Engineer: How does an antibody grip a surface where exposed carboxylates lie beside greasy side chains? That is the problem on this glycine cleavage system H protein.

The target sequence is: MGEGEPTQTPHDLAYSNDHLWVRRDGGEALLGVTAFACDQLGEIVYVELPEAGTVLHQDEPFGVIESVKSVSDLFAPVSGLVVERNDAAVGAPEVIGQSPYGEGWLLRVSVGDEGEMDSLMDATTYRETFLGD

The starting antibody Fv is: VH: EVQLVQSGAEVKKPGASVKVSCKASGYTFTSYDISWVRQAPGQRLEWMGYIGRFFGITKYNEKFTGRVTITRDTSASTAYMELSSLRSEDTAVYYCARDIGYYRPRSYFAFDYWGQGTLVTVSS VL: DIQMTQSPSSLSASVGDRVTITCRASQDIDDELNWYQQKPGKAPKLLLYYTDNLESGVPSRFSGSGSGTDYTLTISSLQPEDFATYFCQQYYKGRLTFGGGTKVEIK

A model of the two together, with the target as the first chain:
Amino acid sequence: MGEGEPTQTPHDLAYSNDHLWVRRDGGEALLGVTAFACDQLGEIVYVELPEAGTVLHQDEPFGVIESVKSVSDLFAPVSGLVVERNDAAVGAPEVIGQSPYGEGWLLRVSVGDEGEMDSLMDATTYRETFLGD
Amino acid sequence: EVQLVQSGAEVKKPGASVKVSCKASGYTFTSYDISWVRQAPGQRLEWMGYIGRFFGITKYNEKFTGRVTITRDTSASTAYMELSSLRSEDTAVYYCARDIGYYRPRSYFAFDYWGQGTLVTVSS
Amino acid sequence: DIQMTQSPSSLSASVGDRVTITCRASQDIDDELNWYQQKPGKAPKLLLYYTDNLESGVPSRFSGSGSGTDYTLTISSLQPEDFATYFCQQYYKGRLTFGGGTKVEIK
Repeated sequence: MGEGEPTQTPHDLAYSNDHLWVRRDGGEALLGVTAFACDQLGEIVYVELPEAGTVLHQDEPFGVIESVKSVSDLFAPVSGLVVERNDAAVGAPEVIGQSPYGEGWLLRVSVGDEGEMDSLMDATTYRETFLGD
Repeated sequence: EVQLVQSGAEVKKPGASVKVSCKASGYTFTSYDISWVRQAPGQRLEWMGYIGRFFGITKYNEKFTGRVTITRDTSASTAYMELSSLRSEDTAVYYCARDIGYYRPRSYFAFDYWGQGTLVTVSS
Repeated sequence: DIQMTQSPSSLSASVGDRVTITCRASQDIDDELNWYQQKPGKAPKLLLYYTDNLESGVPSRFSGSGSGTDYTLTISSLQPEDFATYFCQQYYKGRLTFGGGTKVEIK
């Protein structure tokens, strides 16, 4: 009868108030949706993401994600140039909920403003804000 | 012009529930978080929770967890706050407020537009 | 919860006076503090956010400062329309609390 693993919030990531995670890799970063948010959404059935070459601006919508329950814009956690889109997630959106921190990533971006990283939460702060830790 | 227009005053008995509405206009409703804040007579403001622009994911002040439910109807540009199991100490003016958004580092939870307030009176 | 202690609870001042209102947090809030003005029967109005950023449309006579646990709202030259109650609000780690308010009365 025990259900579900504890919601994962990797400590090496940064998190936005709009439930995207950011994994830094030099001057680039991967973006994805947190496991907590995926748990709230239910089954993910559609995602619309910008092509490589698109410029993201922090806090502005950059794409769309849809679950069986509803649809929402995706909001950029940082500004940057899209270097790579995860076409596997576009073709099989369920991977986003199944492996949110692994194969379910959304975009790789070249970070435009390093100071924007200071506006993001660490894992402890994100958990305290949204998961009650 | 940004406006948040709330439903009218309510008089309730202890044990009842109240649901206050907050209709937004003048901006893209789904681009901003909405918080609910109350003010009892002569008391300080008290944050109750919010409903987030991303999928309507909510966060509640733990003082109210179990009694407060915040929802929205995006097609009607309207947020709702329902408070159950009312007590006399729940008598207050209830406000909805729009979060200023993510315009600068660490600027979340600043409320740039507020509804006019809804007086909820709980008396036997 | 992080307690916000606001002082003074009330004050009287003349038009043109410099007014200083303080808020003390029960722990370090890392500058995550906002200020509001509230007139009787009205909803609050945002004055400053993130300690010292002036909200659009707010007169430049309002300013904020502080760090750590101690924060200050200053009105450099009090005007008749500044008669109101002023509140601080912190949001450190997504847990919001408000100060008790400072009532400013014009002599």

Analyst: It has to cover nonpolar groups without leaving charges buried and unpaired. All structures and binding effects here are computed, not measured. Numbering is sequential along each chain; HC and LC mark the antibody's heavy and light chains, and unprefixed residues are the target's.

Engineer: What does HC F55W do, in CDR-H2?

Analyst: The variant is predicted to bind far more weakly. HC F55 rests against L41, I65 and the S70 to S72 stretch, with a backbone hydrogen bond to S72. Tryptophan yields no reliable pose, perhaps because its double ring is too large there.

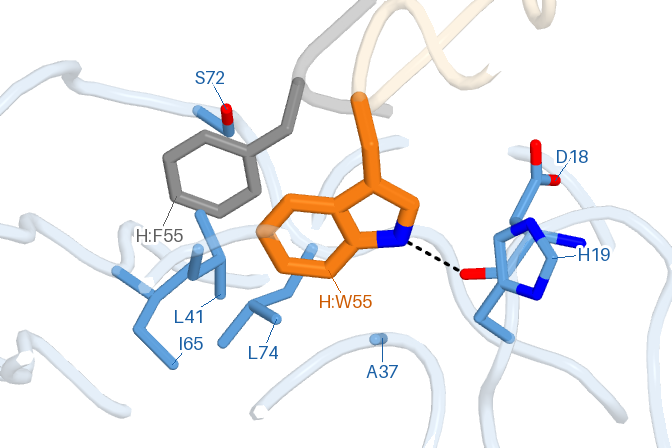
HC F55W near target L41, I65 and S72, with the old side chain gray, the new one orange and target residues blue. The close-ups each come from a single predicted structure, whose polar contacts are dashed; the text counts only contacts that most of the models share.

Engineer: And HC R53Y, in the same loop?

Analyst: The modelled interface deteriorates sharply. HC R53 forms salt bridges with D18 and D59 and lies against F75. Tyrosine cannot balance those negative charges, which may be why the complex has no dependable arrangement.

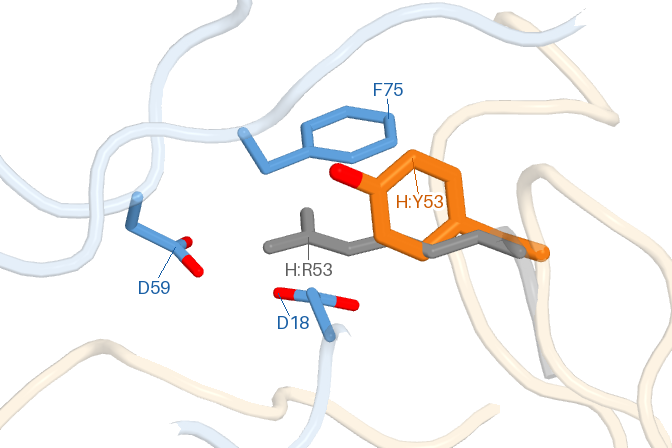
HC R53Y laid onto the earlier pose, with target D18, D59 and F75.

Engineer: What about HC R53L together with HC Y108N in CDR-H3?

Analyst: Predicted binding is much weaker, and the placement is uncertain. Leucine cannot form the salt bridges, while the other swap removes a tyrosine that touches N17 and hydrogen-bonds to D59. Their effects cannot be separated.

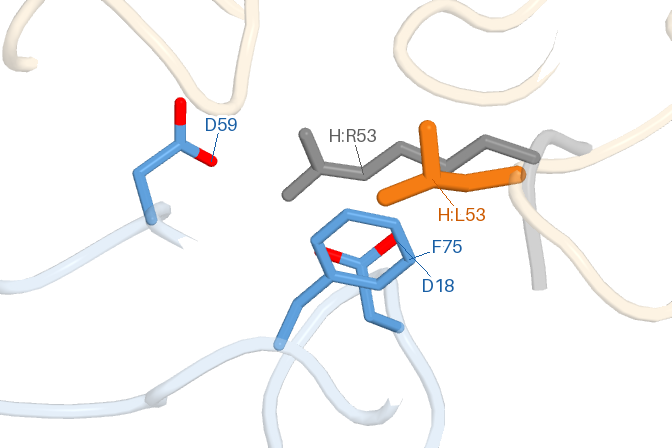
HC R53L laid onto the earlier pose, beside target D18, D59 and F75.

Engineer: How does HC R53E fare?

Analyst: It too is predicted to bind far more weakly, with no trustworthy pose. A carboxylate replaces the positive partner of D18 and D59, probably turning attraction into repulsion.

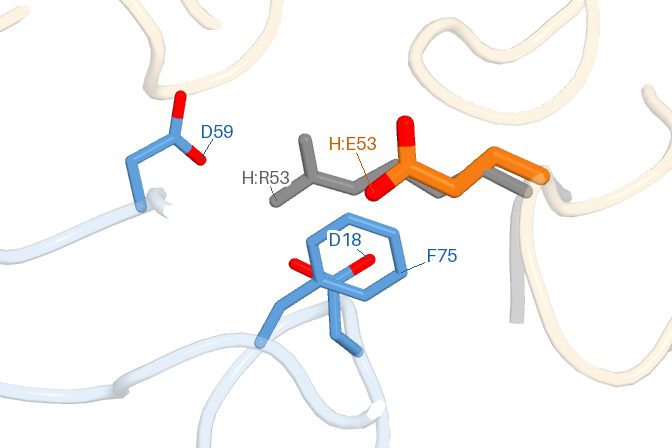
HC R53E on the earlier pose, with target D18, D59 and F75.

Engineer: What happens with HC F54V, also in CDR-H2?

Analyst: The modelled interface deteriorates, so the starting antibody remains the working design. The phenylalanine touches D18, H19, V33, I65, S72 and L74, whereas valine meets only D18 and F75. HC F55 gains A37 but leaves S70 and V71, and HC R53 stops packing against D18. The loop seems to settle differently, though the contacts do not establish which change is costly.

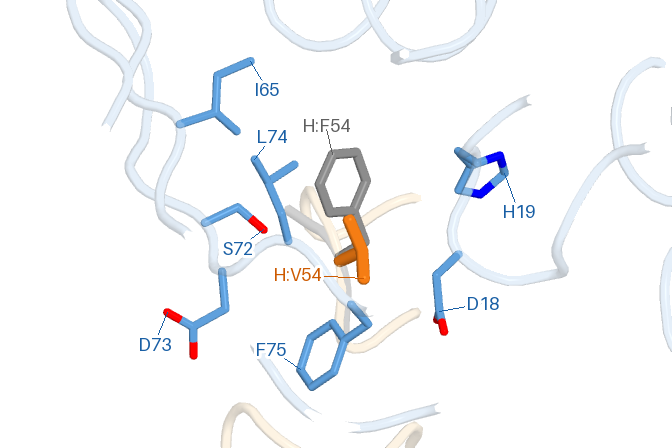
HC F54V among target D18, H19, I65, L74 and F75.

Engineer: And HC Y102G in CDR-H3 with LC G94L in CDR-L3?

Analyst: This variant is predicted to bind more tightly and becomes the working design. HC position 102 goes from resting on D59 to grazing it. LC position 94, which only brushed T129, now lies against T129 and F130, while HC Y50 largely withdraws from F130. Leucine plausibly suits the nonpolar surface of that helix, but neither swap can be credited alone.

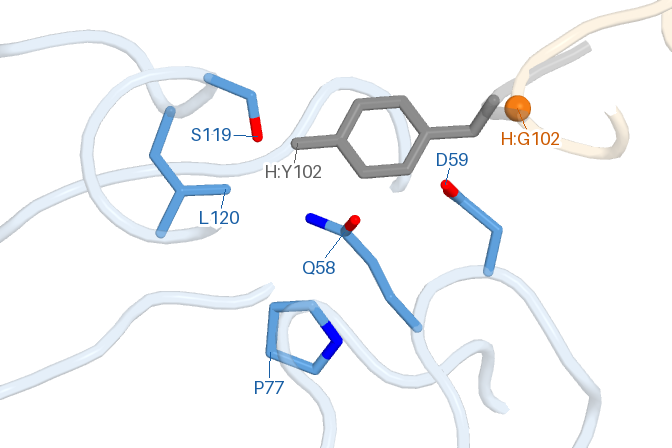
HC Y102G, with target Q58, D59 and P77.

Engineer: From there, what does HC R53M do?

Analyst: It makes the modelled interface deteriorate severely, leaving no credible pose. In the working design, the arginine also hydrogen-bonds to the backbone of D59. Methionine is long and flexible but supplies neither that donor nor the charge, so reach alone appears insufficient.

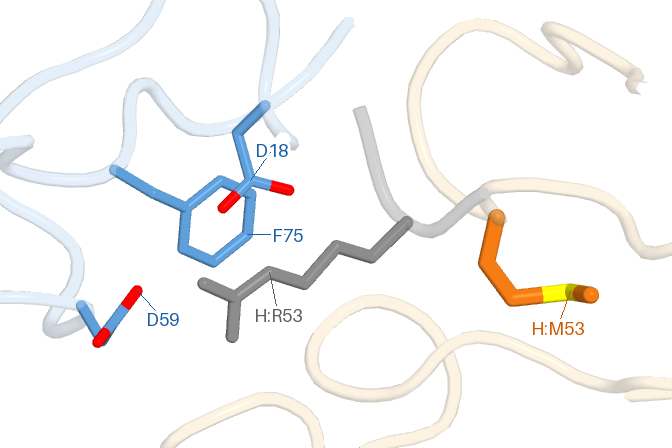
HC R53M overlaid on the earlier pose, near target D18, D59 and F75.

Engineer: What about HC F54I?

Analyst: Much weaker binding is predicted. The flat ring beside H19, I65 and L74 gives way to a side chain that branches next to the backbone, and no stable placement emerges. Being hydrophobic is apparently not enough here.

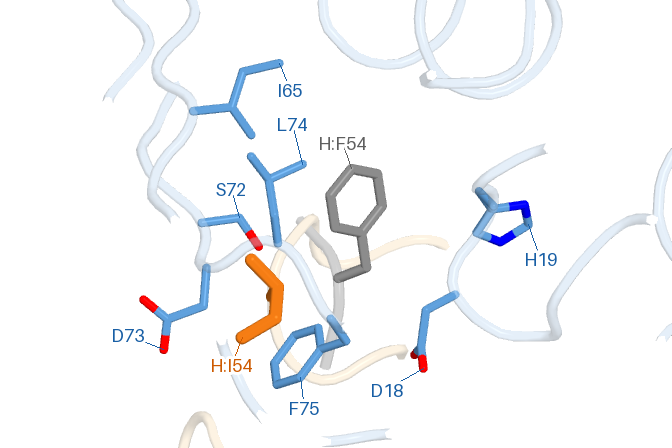
HC F54I laid onto the earlier pose, with target H19, I65 and L74.

Engineer: And HC F55Q?

Analyst: The modelled interface deteriorates greatly, with no convincing pose. A polar amide is probably a poor substitute for a phenyl ring against L41 and I65, since burying it sheds water without an obvious hydrogen-bonding partner.

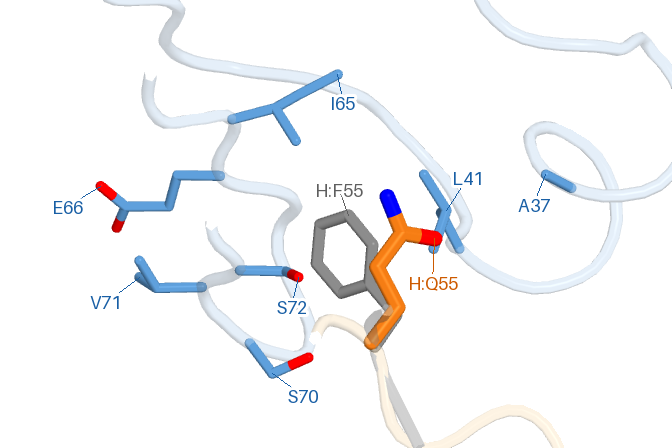
HC F55Q on the earlier pose, near target L41, I65 and S72.

Engineer: How about HC Y50I, at the start of CDR-H2?

Analyst: That variant is predicted to bind far more weakly. The tyrosine only grazes F130, and isoleucine makes no lasting target contact. Elsewhere, HC F54 picks up D73 and HC K59 loses its hydrogen bond to the T129 backbone. The tyrosine may therefore matter by positioning its neighbours.

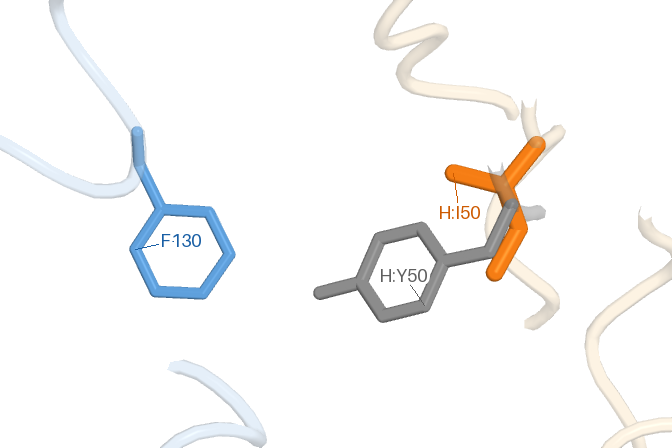
HC Y50I, with target F130.

Engineer: What if HC Y50H comes with HC F54Y?

Analyst: The modelled interface deteriorates badly, and the pose is unresolved. Histidine shrinks the ring near F130, while tyrosine adds a hydroxyl to the ring that sat by V33, I65 and L74. Either could be responsible.

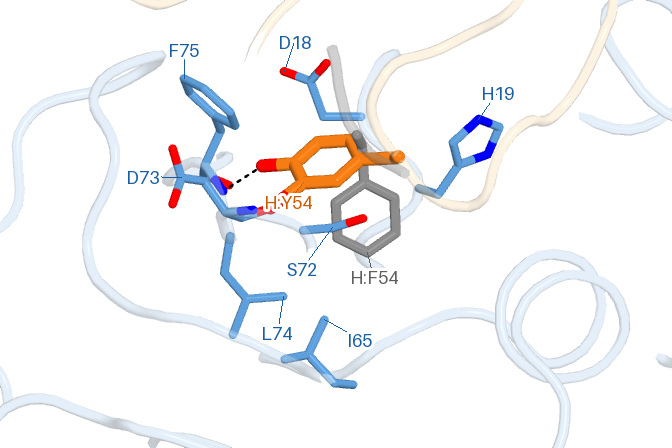
HC F54Y among target H19, I65, S72 and L74.

Engineer: And HC F54E with HC Y108T?

Analyst: Together they are predicted to bind much more weakly, without a dependable pose. Glutamate would bring negative charge near D18 and a nonpolar patch, and threonine is probably too short to keep the hydrogen bond from HC Y108 to D59. Both are plausible costs.

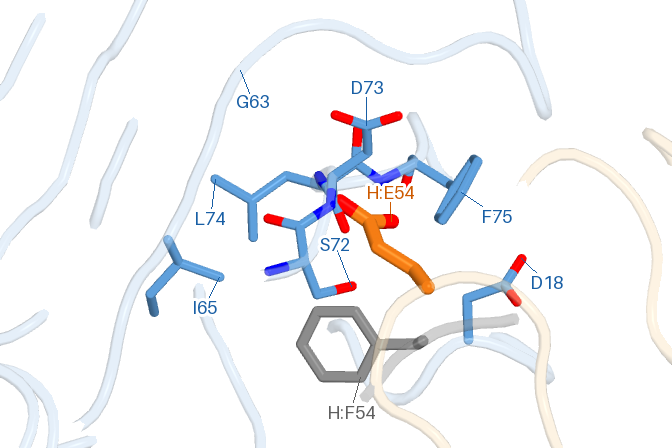
HC F54E laid onto the earlier pose, with target D18, I65 and L74.

Engineer: What comes of HC R53H plus LC K93Y in CDR-L3?

Analyst: A large deterioration of the modelled interface, with no clear placement. Histidine is short and mostly neutral, an unlikely partner for both D18 and D59. Tyrosine meanwhile cannot keep the salt bridge from LC K93 to E128. The pairing hides how much each loss matters.

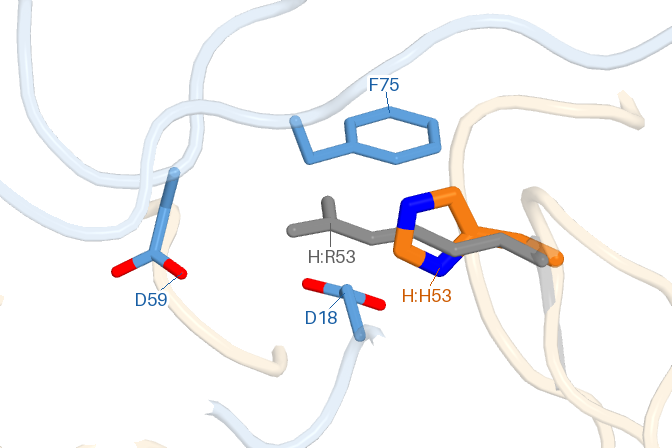
HC R53H overlaid on the earlier pose, beside target D18, D59 and F75.

Engineer: How about HC R53V with HC F54L?

Analyst: Predicted binding is far weaker, and no reliable complex forms in the model. Valine gives up the charge facing the aspartates, and leucine replaces the ring beside I65 and L74 with a forked side chain. This variant cannot apportion the loss.

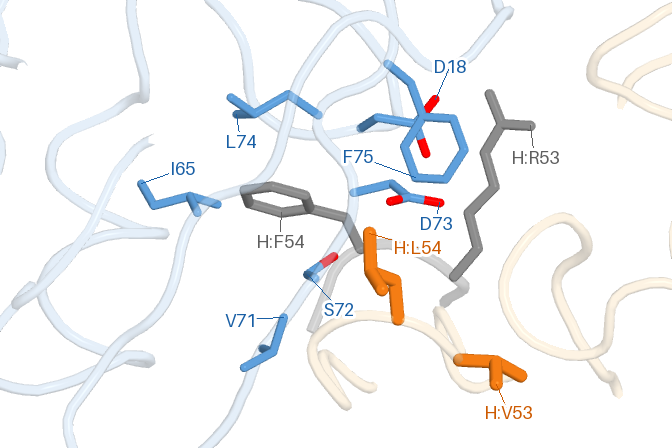
HC F54L and HC R53V on the earlier pose, with target D18, I65, L74 and F75.

Engineer: What does HC F54A do?

Analyst: The modelled interface improves, and this becomes the working design. Alanine touches just D18 and F75. HC F55 leaves S70 and V71 but gains H19, V33 and A37, the first two previously covered by HC F54. A methyl group seemingly leaves room for the neighbouring ring to take over that patch. Valine, in the starting design, touches the same two residues without HC F55 gaining H19 or V33, which may explain the difference.

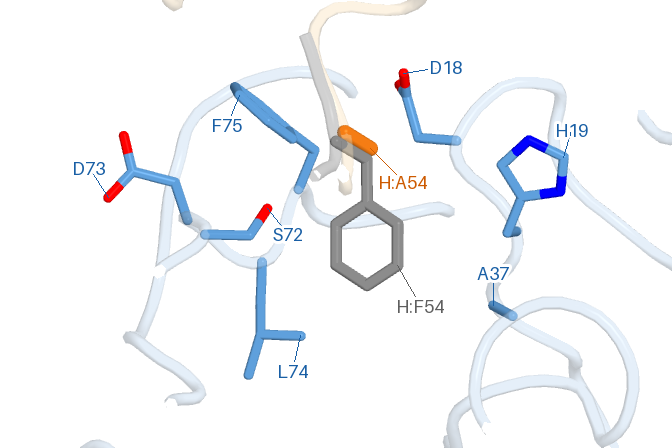
HC F54A, with target D18, H19, L74 and F75.

Engineer: And HC A54L on that design?

Analyst: It is predicted to bind far more weakly, with no settled pose. Added bulk where alanine meets D18 and F75 may crowd the loop, without reproducing the fit of the original flat ring.

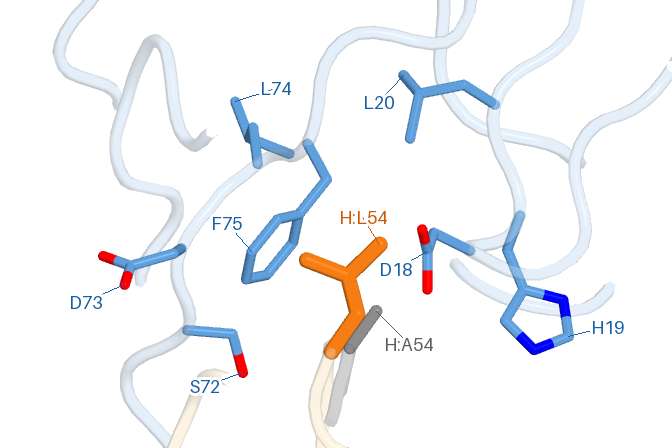
HC A54L near target D18, H19, L74 and F75.

Engineer: What about HC G101N in CDR-H3?

Analyst: Tighter binding is predicted, so the swap joins the working design. Glycine has no lasting target contact, and asparagine only skims D59, but HC Y108 now packs against D59 as well as hydrogen-bonding to it. Replacing a flexible glycine may steady the loop, though these small contact changes leave the cause uncertain.

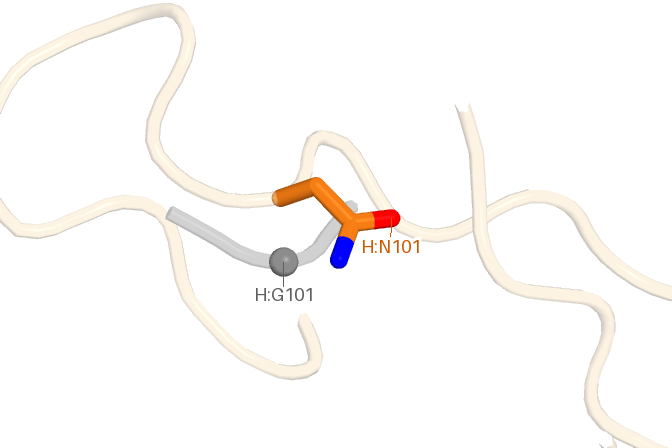
HC G101N, with no target residue close enough to be drawn.

Engineer: Which design comes out best overall?

Analyst: The one carrying HC F54A, HC G101N, HC Y102G and LC G94L. It is predicted to bind far more tightly than the start, and its interface is modelled with confidence.

Its sequence is: VH: EVQLVQSGAEVKKPGASVKVSCKASGYTFTSYDISWVRQAPGQRLEWMGYIGRAFGITKYNEKFTGRVTITRDTSASTAYMELSSLRSEDTAVYYCARDINGYRPRSYFAFDYWGQGTLVTVSS VL: DIQMTQSPSSLSASVGDRVTITCRASQDIDDELNWYQQKPGKAPKLLLYYTDNLESGVPSRFSGSGSGTDYTLTISSLQPEDFATYFCQQYYKLRLTFGGGTKVEIK

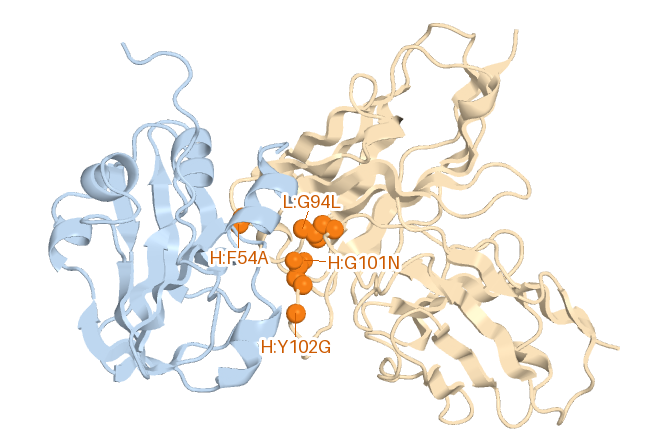
The final complex, with the target pale blue, the binder pale orange and side chains that differ from the start as orange spheres.

Engineer: So what does this target want from a binder?

Analyst: The predictions favor a long, positive side chain at HC R53 to bridge D18 and D59, with HC Y108 also hydrogen-bonding to D59. They favor phenylalanine at HC position 55 over the patch around H19, V33, L41, I65 and L74, with alanine beside it at HC position 54. HC I57 covers F36 and A37, although no variant probes it.

Along the helix bearing T129 and F130, the preferred design has HC K59 donating a hydrogen bond, HC Y50 apparently in support, and nonpolar LC L94, whose benefit is seen only together with HC Y102G. In CDR-H3, asparagine is favored over glycine at HC position 101.

The predictions argue against neutral or acidic replacements for HC R53, tryptophan or glutamine at HC position 55, branched aliphatic side chains at HC position 54, and isoleucine in place of HC Y50.